Side-chain edits in a nanobody against an Hpt domain-containing protein

The target is an Hpt domain-containing protein from Acetobacteraceae, or possibly one domain of it: MYDRSQGANSPVFQPGREPSAMPNDQAFLATRHGPVLAGLCADELRERHPRIQAAAAAGDFRGLQAEAHALRGVAANFGLGVLAEDLLALETAARQSDADRLRSLLGRLPDEVAKALTALGQNKP

The starting nanobody, numbered sequentially along its chain like the target, is: QLQLVESGGGLVQAGGSMRLSCAASRNIDLFEMGWHRQAPGKQRELVAKINKDSPTYADSVKGRFTISRDNTKNTVYLQMNSLKVEDTAVYYCAAENLVTLKSYWGQGTQVTVSS

Computed backbone of the complex, before any changes:
Amino acid sequence: MYDRSQGANSPVFQPGREPSAMPNDQAFLATRHGPVLAGLCADELRERHPRIQAAAAAGDFRGLQAEAHALRGVAANFGLGVLAEDLLALETAARQSDADRLRSLLGRLPDEVAKALTALGQNKP
Amino acid sequence: QLQLVESGGGLVQAGGSMRLSCAASRNIDLFEMGWHRQAPGKQRELVAKINKDSPTYADSVKGRFTISRDNTKNTVYLQMNSLKVEDTAVYYCAAENLVTLKSYWGQGTQVTVSS
């Protein structure tokens, strides 16, 4: 369903065909955007994720909101839906001053970024 | 990094009142704010702390001191009434980040209560 490369929707399931020839989600994301664009997304993830963690450590929750917002836009543009949802939740928790939610989301974020880097074909730590 | 600057200290007579202020360099909504004090030759002790709108006081100051916060001004106050000579100390503003549990301290302000 999610594929805008030619203005058409993703292929639909066809009975009687083996889906083993279809790319998995990780390979599909890397193929869809090409290696240059996937590399640029990965660079943003590697650069902004530590800024989010540093902002929390510095007590700069307004800055955390801004970095989470920016990275969510990047994640959404590259089809990283789970990460985009987590970043929206992080931004919302900061706006609502929900310390417990922020702590939980910040704890999960490194794993979600690592999954996103793998999906882009960019699983360097 | 969160910075805290105390003001309002000085000399006051026993029985008098004094208000300390602590200005924070960032929004304090996600912080537990507090005041500690250290008298000469003694260890630093908690005086009062406030999480959102829930204050906690040391027994020695209950009924005499009031902690409050104004998040729109990023400021925490300590109203000290019925001051005693034993309240003489350096008073420190403290903050605990409720997300990371990291602590931050001001440089302190001297309060001297004379008889």

The structures and binding changes described here all come from a computational model, and none has been measured.

The first mutant, L30Q in the binder's CDR1 loop, is predicted to be strongly deleterious. In the parent sequence, meaning the best design so far, L30 rests against target F61, S97, A99 and L102. With glutamine there, the model finds no reliable binding arrangement. A likely reason is that this mostly nonpolar patch cannot repay a polar amide for the water it gives up.

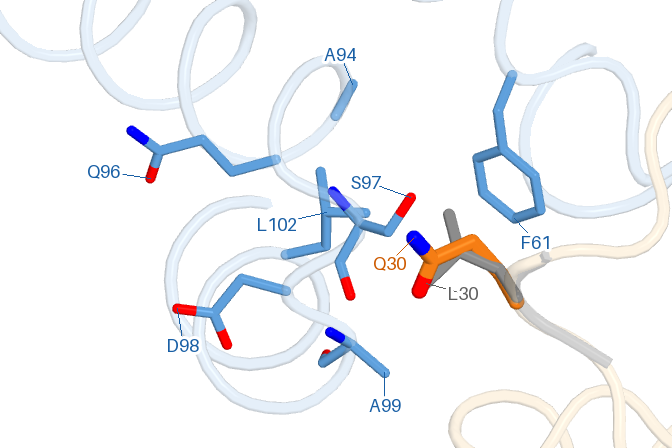
L30Q laid onto the parent pose near target F61, S97, A99 and L102, with the old side chain gray, the new one orange and target residues blue. Dashes in these pictures mark polar contacts in a single prediction; the discussion ignores those that don't recur across predictions.

T100V, in CDR3, ranks far higher and becomes the parent sequence. Both threonine and valine lie against target A56. The two are almost the same shape, but valine has a methyl group where threonine has a hydroxyl. The gain therefore seems to come from a better chemical match to the alanine's nonpolar side chain.

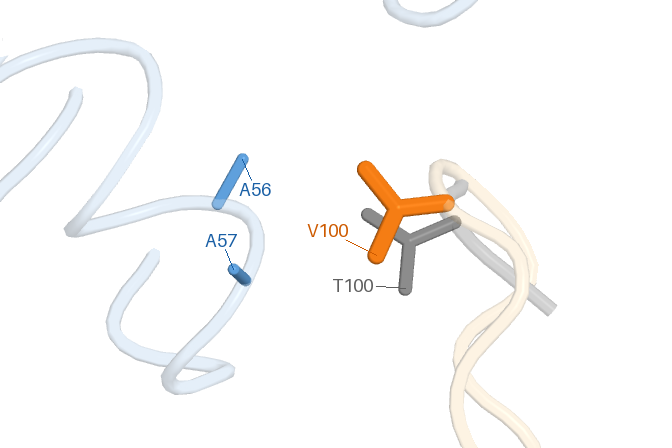
T100V beside target A56 and A57.

L30T ranks lower than this new parent. Threonine still touches target F61 and adds a hydrogen bond to the backbone of target G59, but it gives up leucine's contacts with target S97, A99 and L102. The surrounding interface shifts too. Binder R26 loses its packing and salt bridge with target D60, and binder L2 loses a backbone hydrogen bond with target A58. In exchange, binder R26 and N97 bond to the backbones of target A58 and A57 respectively, and binder V100 meets target A57. These additions apparently do not cover the losses.

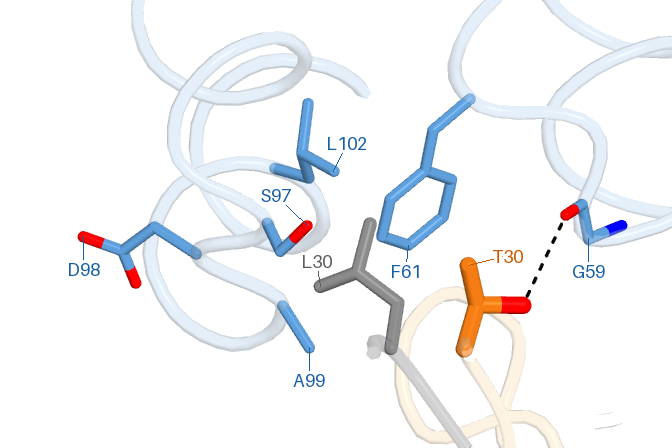
L30T with target G59, F61, S97, A99 and L102.

An aromatic ring at the same position, L30Y, is predicted to be highly deleterious. The model cannot place this mutant on the target with confidence. Tyrosine has ample nonpolar surface, but it may be too long and rigid for the space leucine fills beside target F61 and L102.

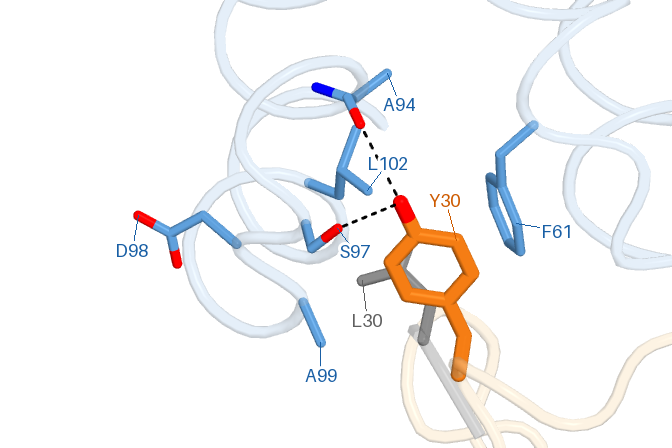
L30Y near target F61, S97, A99 and L102.

The CDR1 edit D29N is predicted to be neutral and is not carried forward. Aspartate forms a hydrogen bond to target S97, whereas asparagine only grazes that residue. Neither the bond nor the negative charge appears to contribute much, perhaps because water can satisfy the same groups.

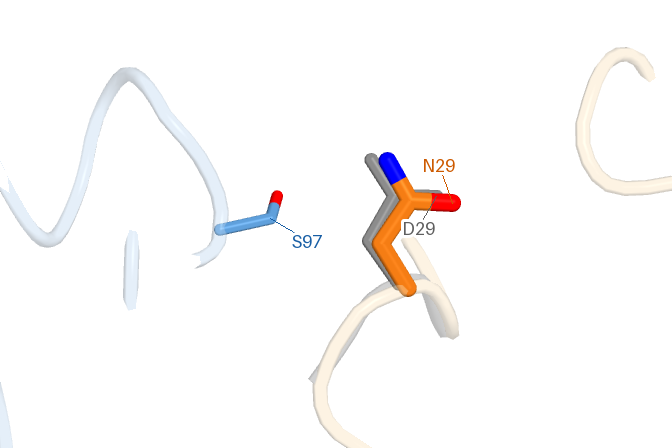
D29N next to target S97.

In CDR3, V99Y ranks far below the parent sequence. Binder V99 nestles against target F61, A99 and L102, sharing that patch with binder L30. The tyrosine mutant yields no dependable model of the complex, plausibly because there is no room for its ring.

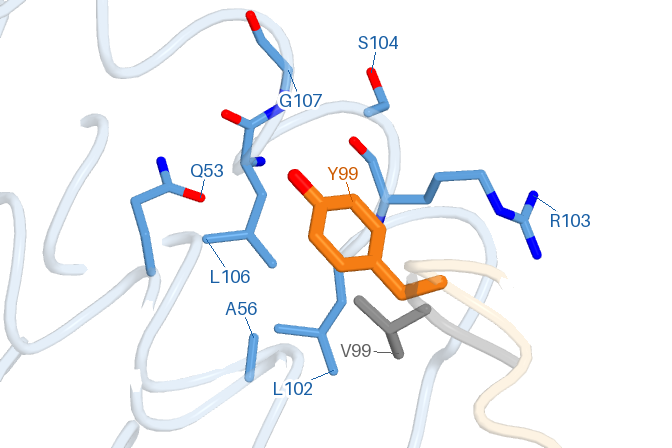
V99Y laid onto the parent pose near target A56, L102, R103 and L106.

Shrinking the same residue with V99A is predicted to be deleterious. Alanine keeps contact with target F61 and L102 but no longer reaches target A99. Elsewhere, binder K52 gains a hydrogen bond to the backbone of target S97, and binder L101 settles against target R103. The smaller side chain probably leaves the patch underfilled, a cost these new contacts do not offset.

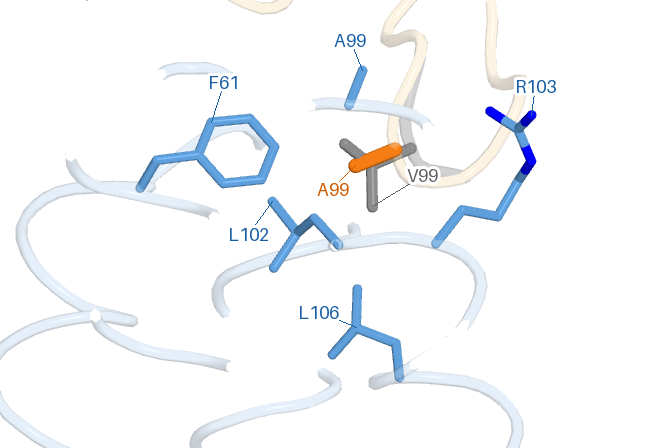
V99A among target F61, A99, L102, R103 and L106.

V99I ranks much lower than the parent. Isoleucine is only one carbon larger than valine, yet the fit against target F61, A99 and L102 gives way to a complex the model cannot define reliably. Together with the alanine and tyrosine results, this suggests a narrow size requirement, with overfilling more costly than underfilling.

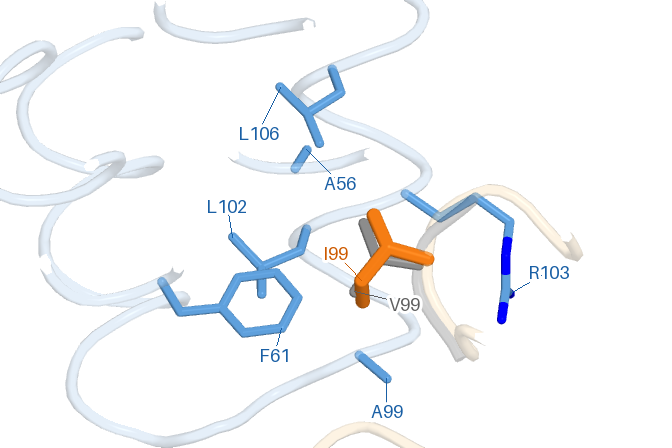
V99I with target A56, F61, A99 and L102.

At the neighboring position, L98V ranks lower. Binder residue 98 bonds to target R103 through its backbone, and that hydrogen bond survives. The losses lie elsewhere: binder F31 leaves target F61, and the backbone bond between binder L2 and target A58 disappears. Valine branches close to the main chain, so it may alter the loop's shape and the way the nanobody sits.

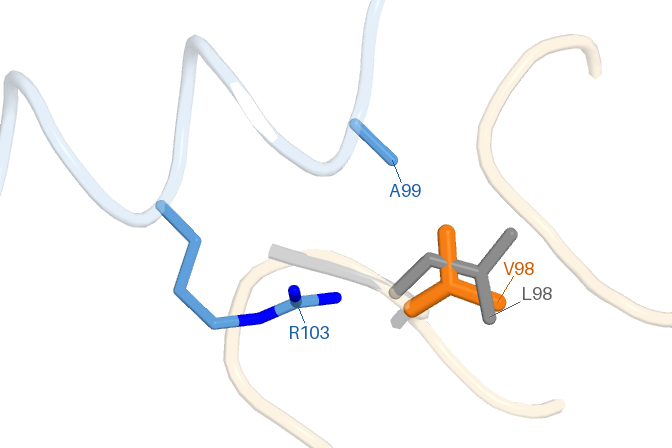
L98V beside target A99 and R103.

V100E is predicted to be strongly deleterious. Glutamate keeps valine's contact with target A56 and extends to target A57. Binder K52 gains a hydrogen bond to the backbone of target S97, while binder L2 loses its bond with target A58. Pressing a carboxylate against alanines, which offer no countercharge, probably costs more than the broader contact returns.

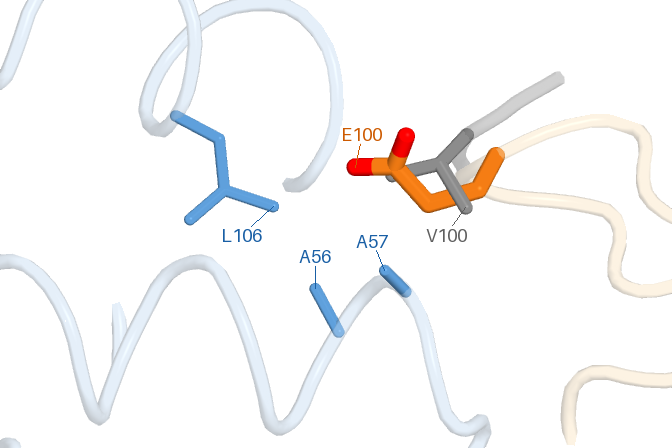
V100E near target A56, A57 and L106.

The L98Y mutant ranks far lower than the parent sequence. Tyrosine retains the backbone hydrogen bond to target R103 and adds packing against target A99, so the contacts do not explain the drop. Leucine stays in place.

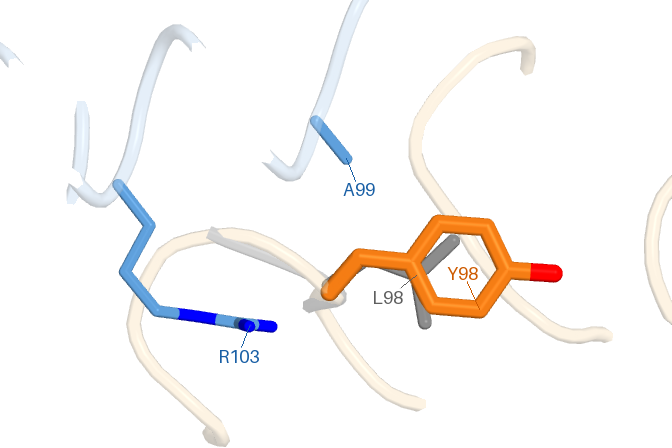
L98Y with target A99 and R103.

A charge reversal in CDR3, K102E, is predicted to be beneficial and joins T100V in the parent sequence. Lysine only brushes target A57, whereas glutamate lies against it. No salt bridge appears, so the benefit may reflect the closer fit or a more favorable charge on the loop. Glutamate also reaches target A57 from binder position 100, with the opposite result, which suggests that its placement and the residue it replaces both matter.

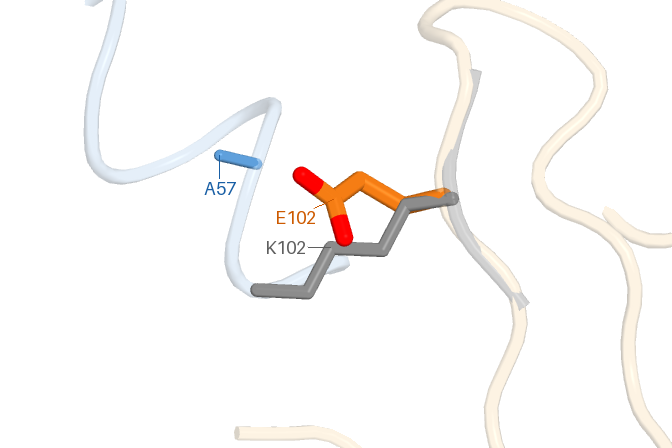
K102E next to target A57.

Against the updated parent, N97M ranks far lower. Binder N97, in CDR3, forms a hydrogen bond to the backbone of target A56 while leaning on target F61. With methionine, no trustworthy binding arrangement emerges. This longer side chain cannot donate the hydrogen bond, and either its length or the missing bond could be responsible.

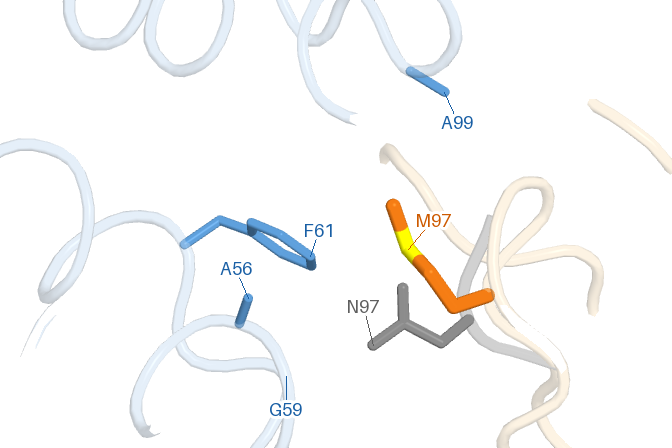
N97M laid onto the parent pose near target A56, G59, F61 and A99.

E32A, in CDR1, ranks about level with the parent sequence and is not kept. Neither glutamate nor alanine makes a lasting contact with the target, which fits the lack of change.

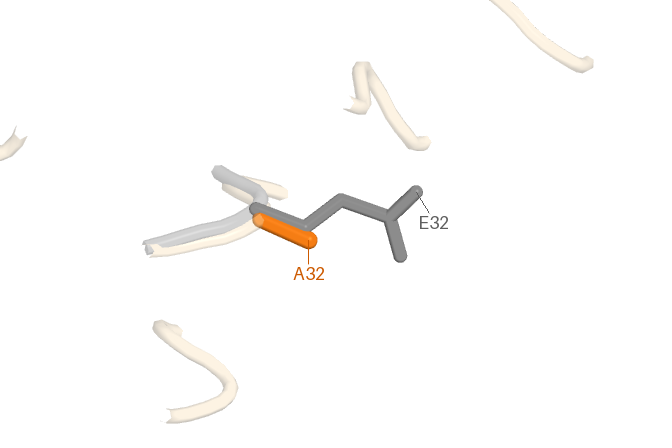
E32A, with no target residue close enough to be drawn.

Restoring the starting residue with V100T is predicted to be highly deleterious. Threonine still touches target A56, while the hydrogen bond between binder D29 and target S97 is lost. Since D29N gives up that bond without evident cost, the likelier cause is the return of a hydroxyl to a nonpolar contact. The preference for valine thus holds with K102E present.

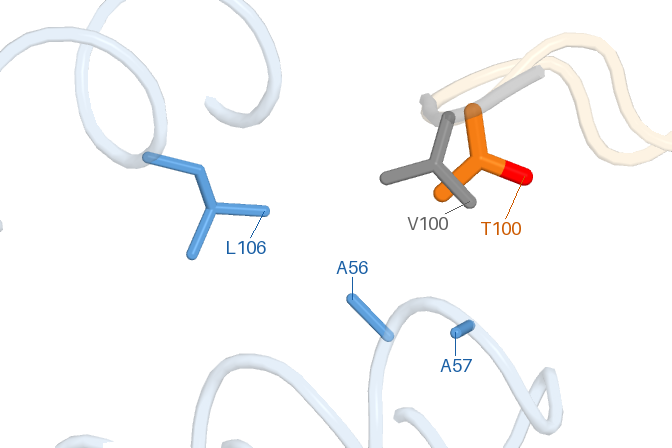
V100T near target A56, A57 and L106.

The CDR3 edit L101D ranks higher and is carried forward. Neither leucine nor aspartate touches the target consistently, so direct contacts do not account for the gain. Aspartate may suit a water-facing position better, or it may help through the loop's shape or charge.

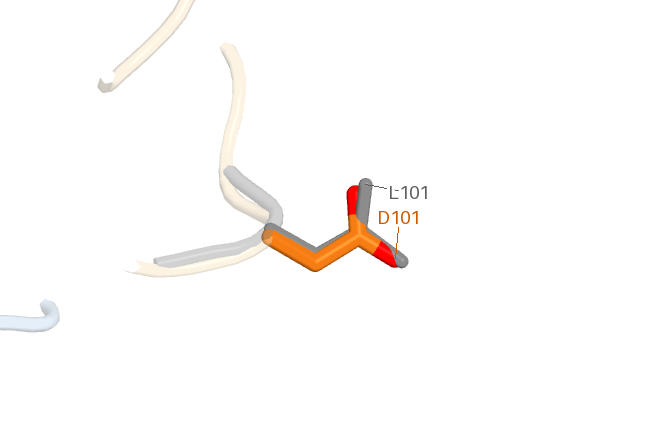
L101D, with no target residue near enough to be shown.

The best design overall is T100V/L101D/K102E, which ranks far higher than the start and has a confidently predicted interface. Its sequence is: QLQLVESGGGLVQAGGSMRLSCAASRNIDLFEMGWHRQAPGKQRELVAKINKDSPTYADSVKGRFTISRDNTKNTVYLQMNSLKVEDTAVYYCAAENLVVDESYWGQGTQVTVSS

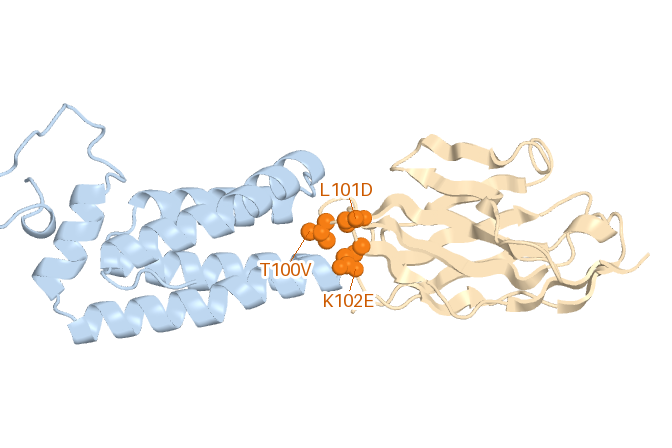
The whole final complex, with the target pale blue, the binder pale orange and the T100V/L101D/K102E side chains as orange spheres.

The predictions favor a binder that covers target F61, A99 and L102 with closely fitted aliphatic side chains: leucine at binder position 30 and valine at 99, with binder F31 also lying against target F61. Beside target A56, they favor nonpolar valine at binder position 100 and hydrogen-bonding asparagine at 97. Leucine is preferred at binder position 98, although its bond to target R103 comes from the backbone. The modelled interface also includes a salt bridge from binder R26 to target D60 and hydrogen bonds from binder L2 and Y104 to the target backbone, none of them tested by a direct edit.

Acidic residues are favored at binder positions 101 and 102, while 29 and 32 tolerate the edits tried. The predictions argue against polar or aromatic replacements at binder position 30, methionine at 97, valine or tyrosine at 98, a larger or smaller side chain at 99, and a hydroxyl or negative charge at 100.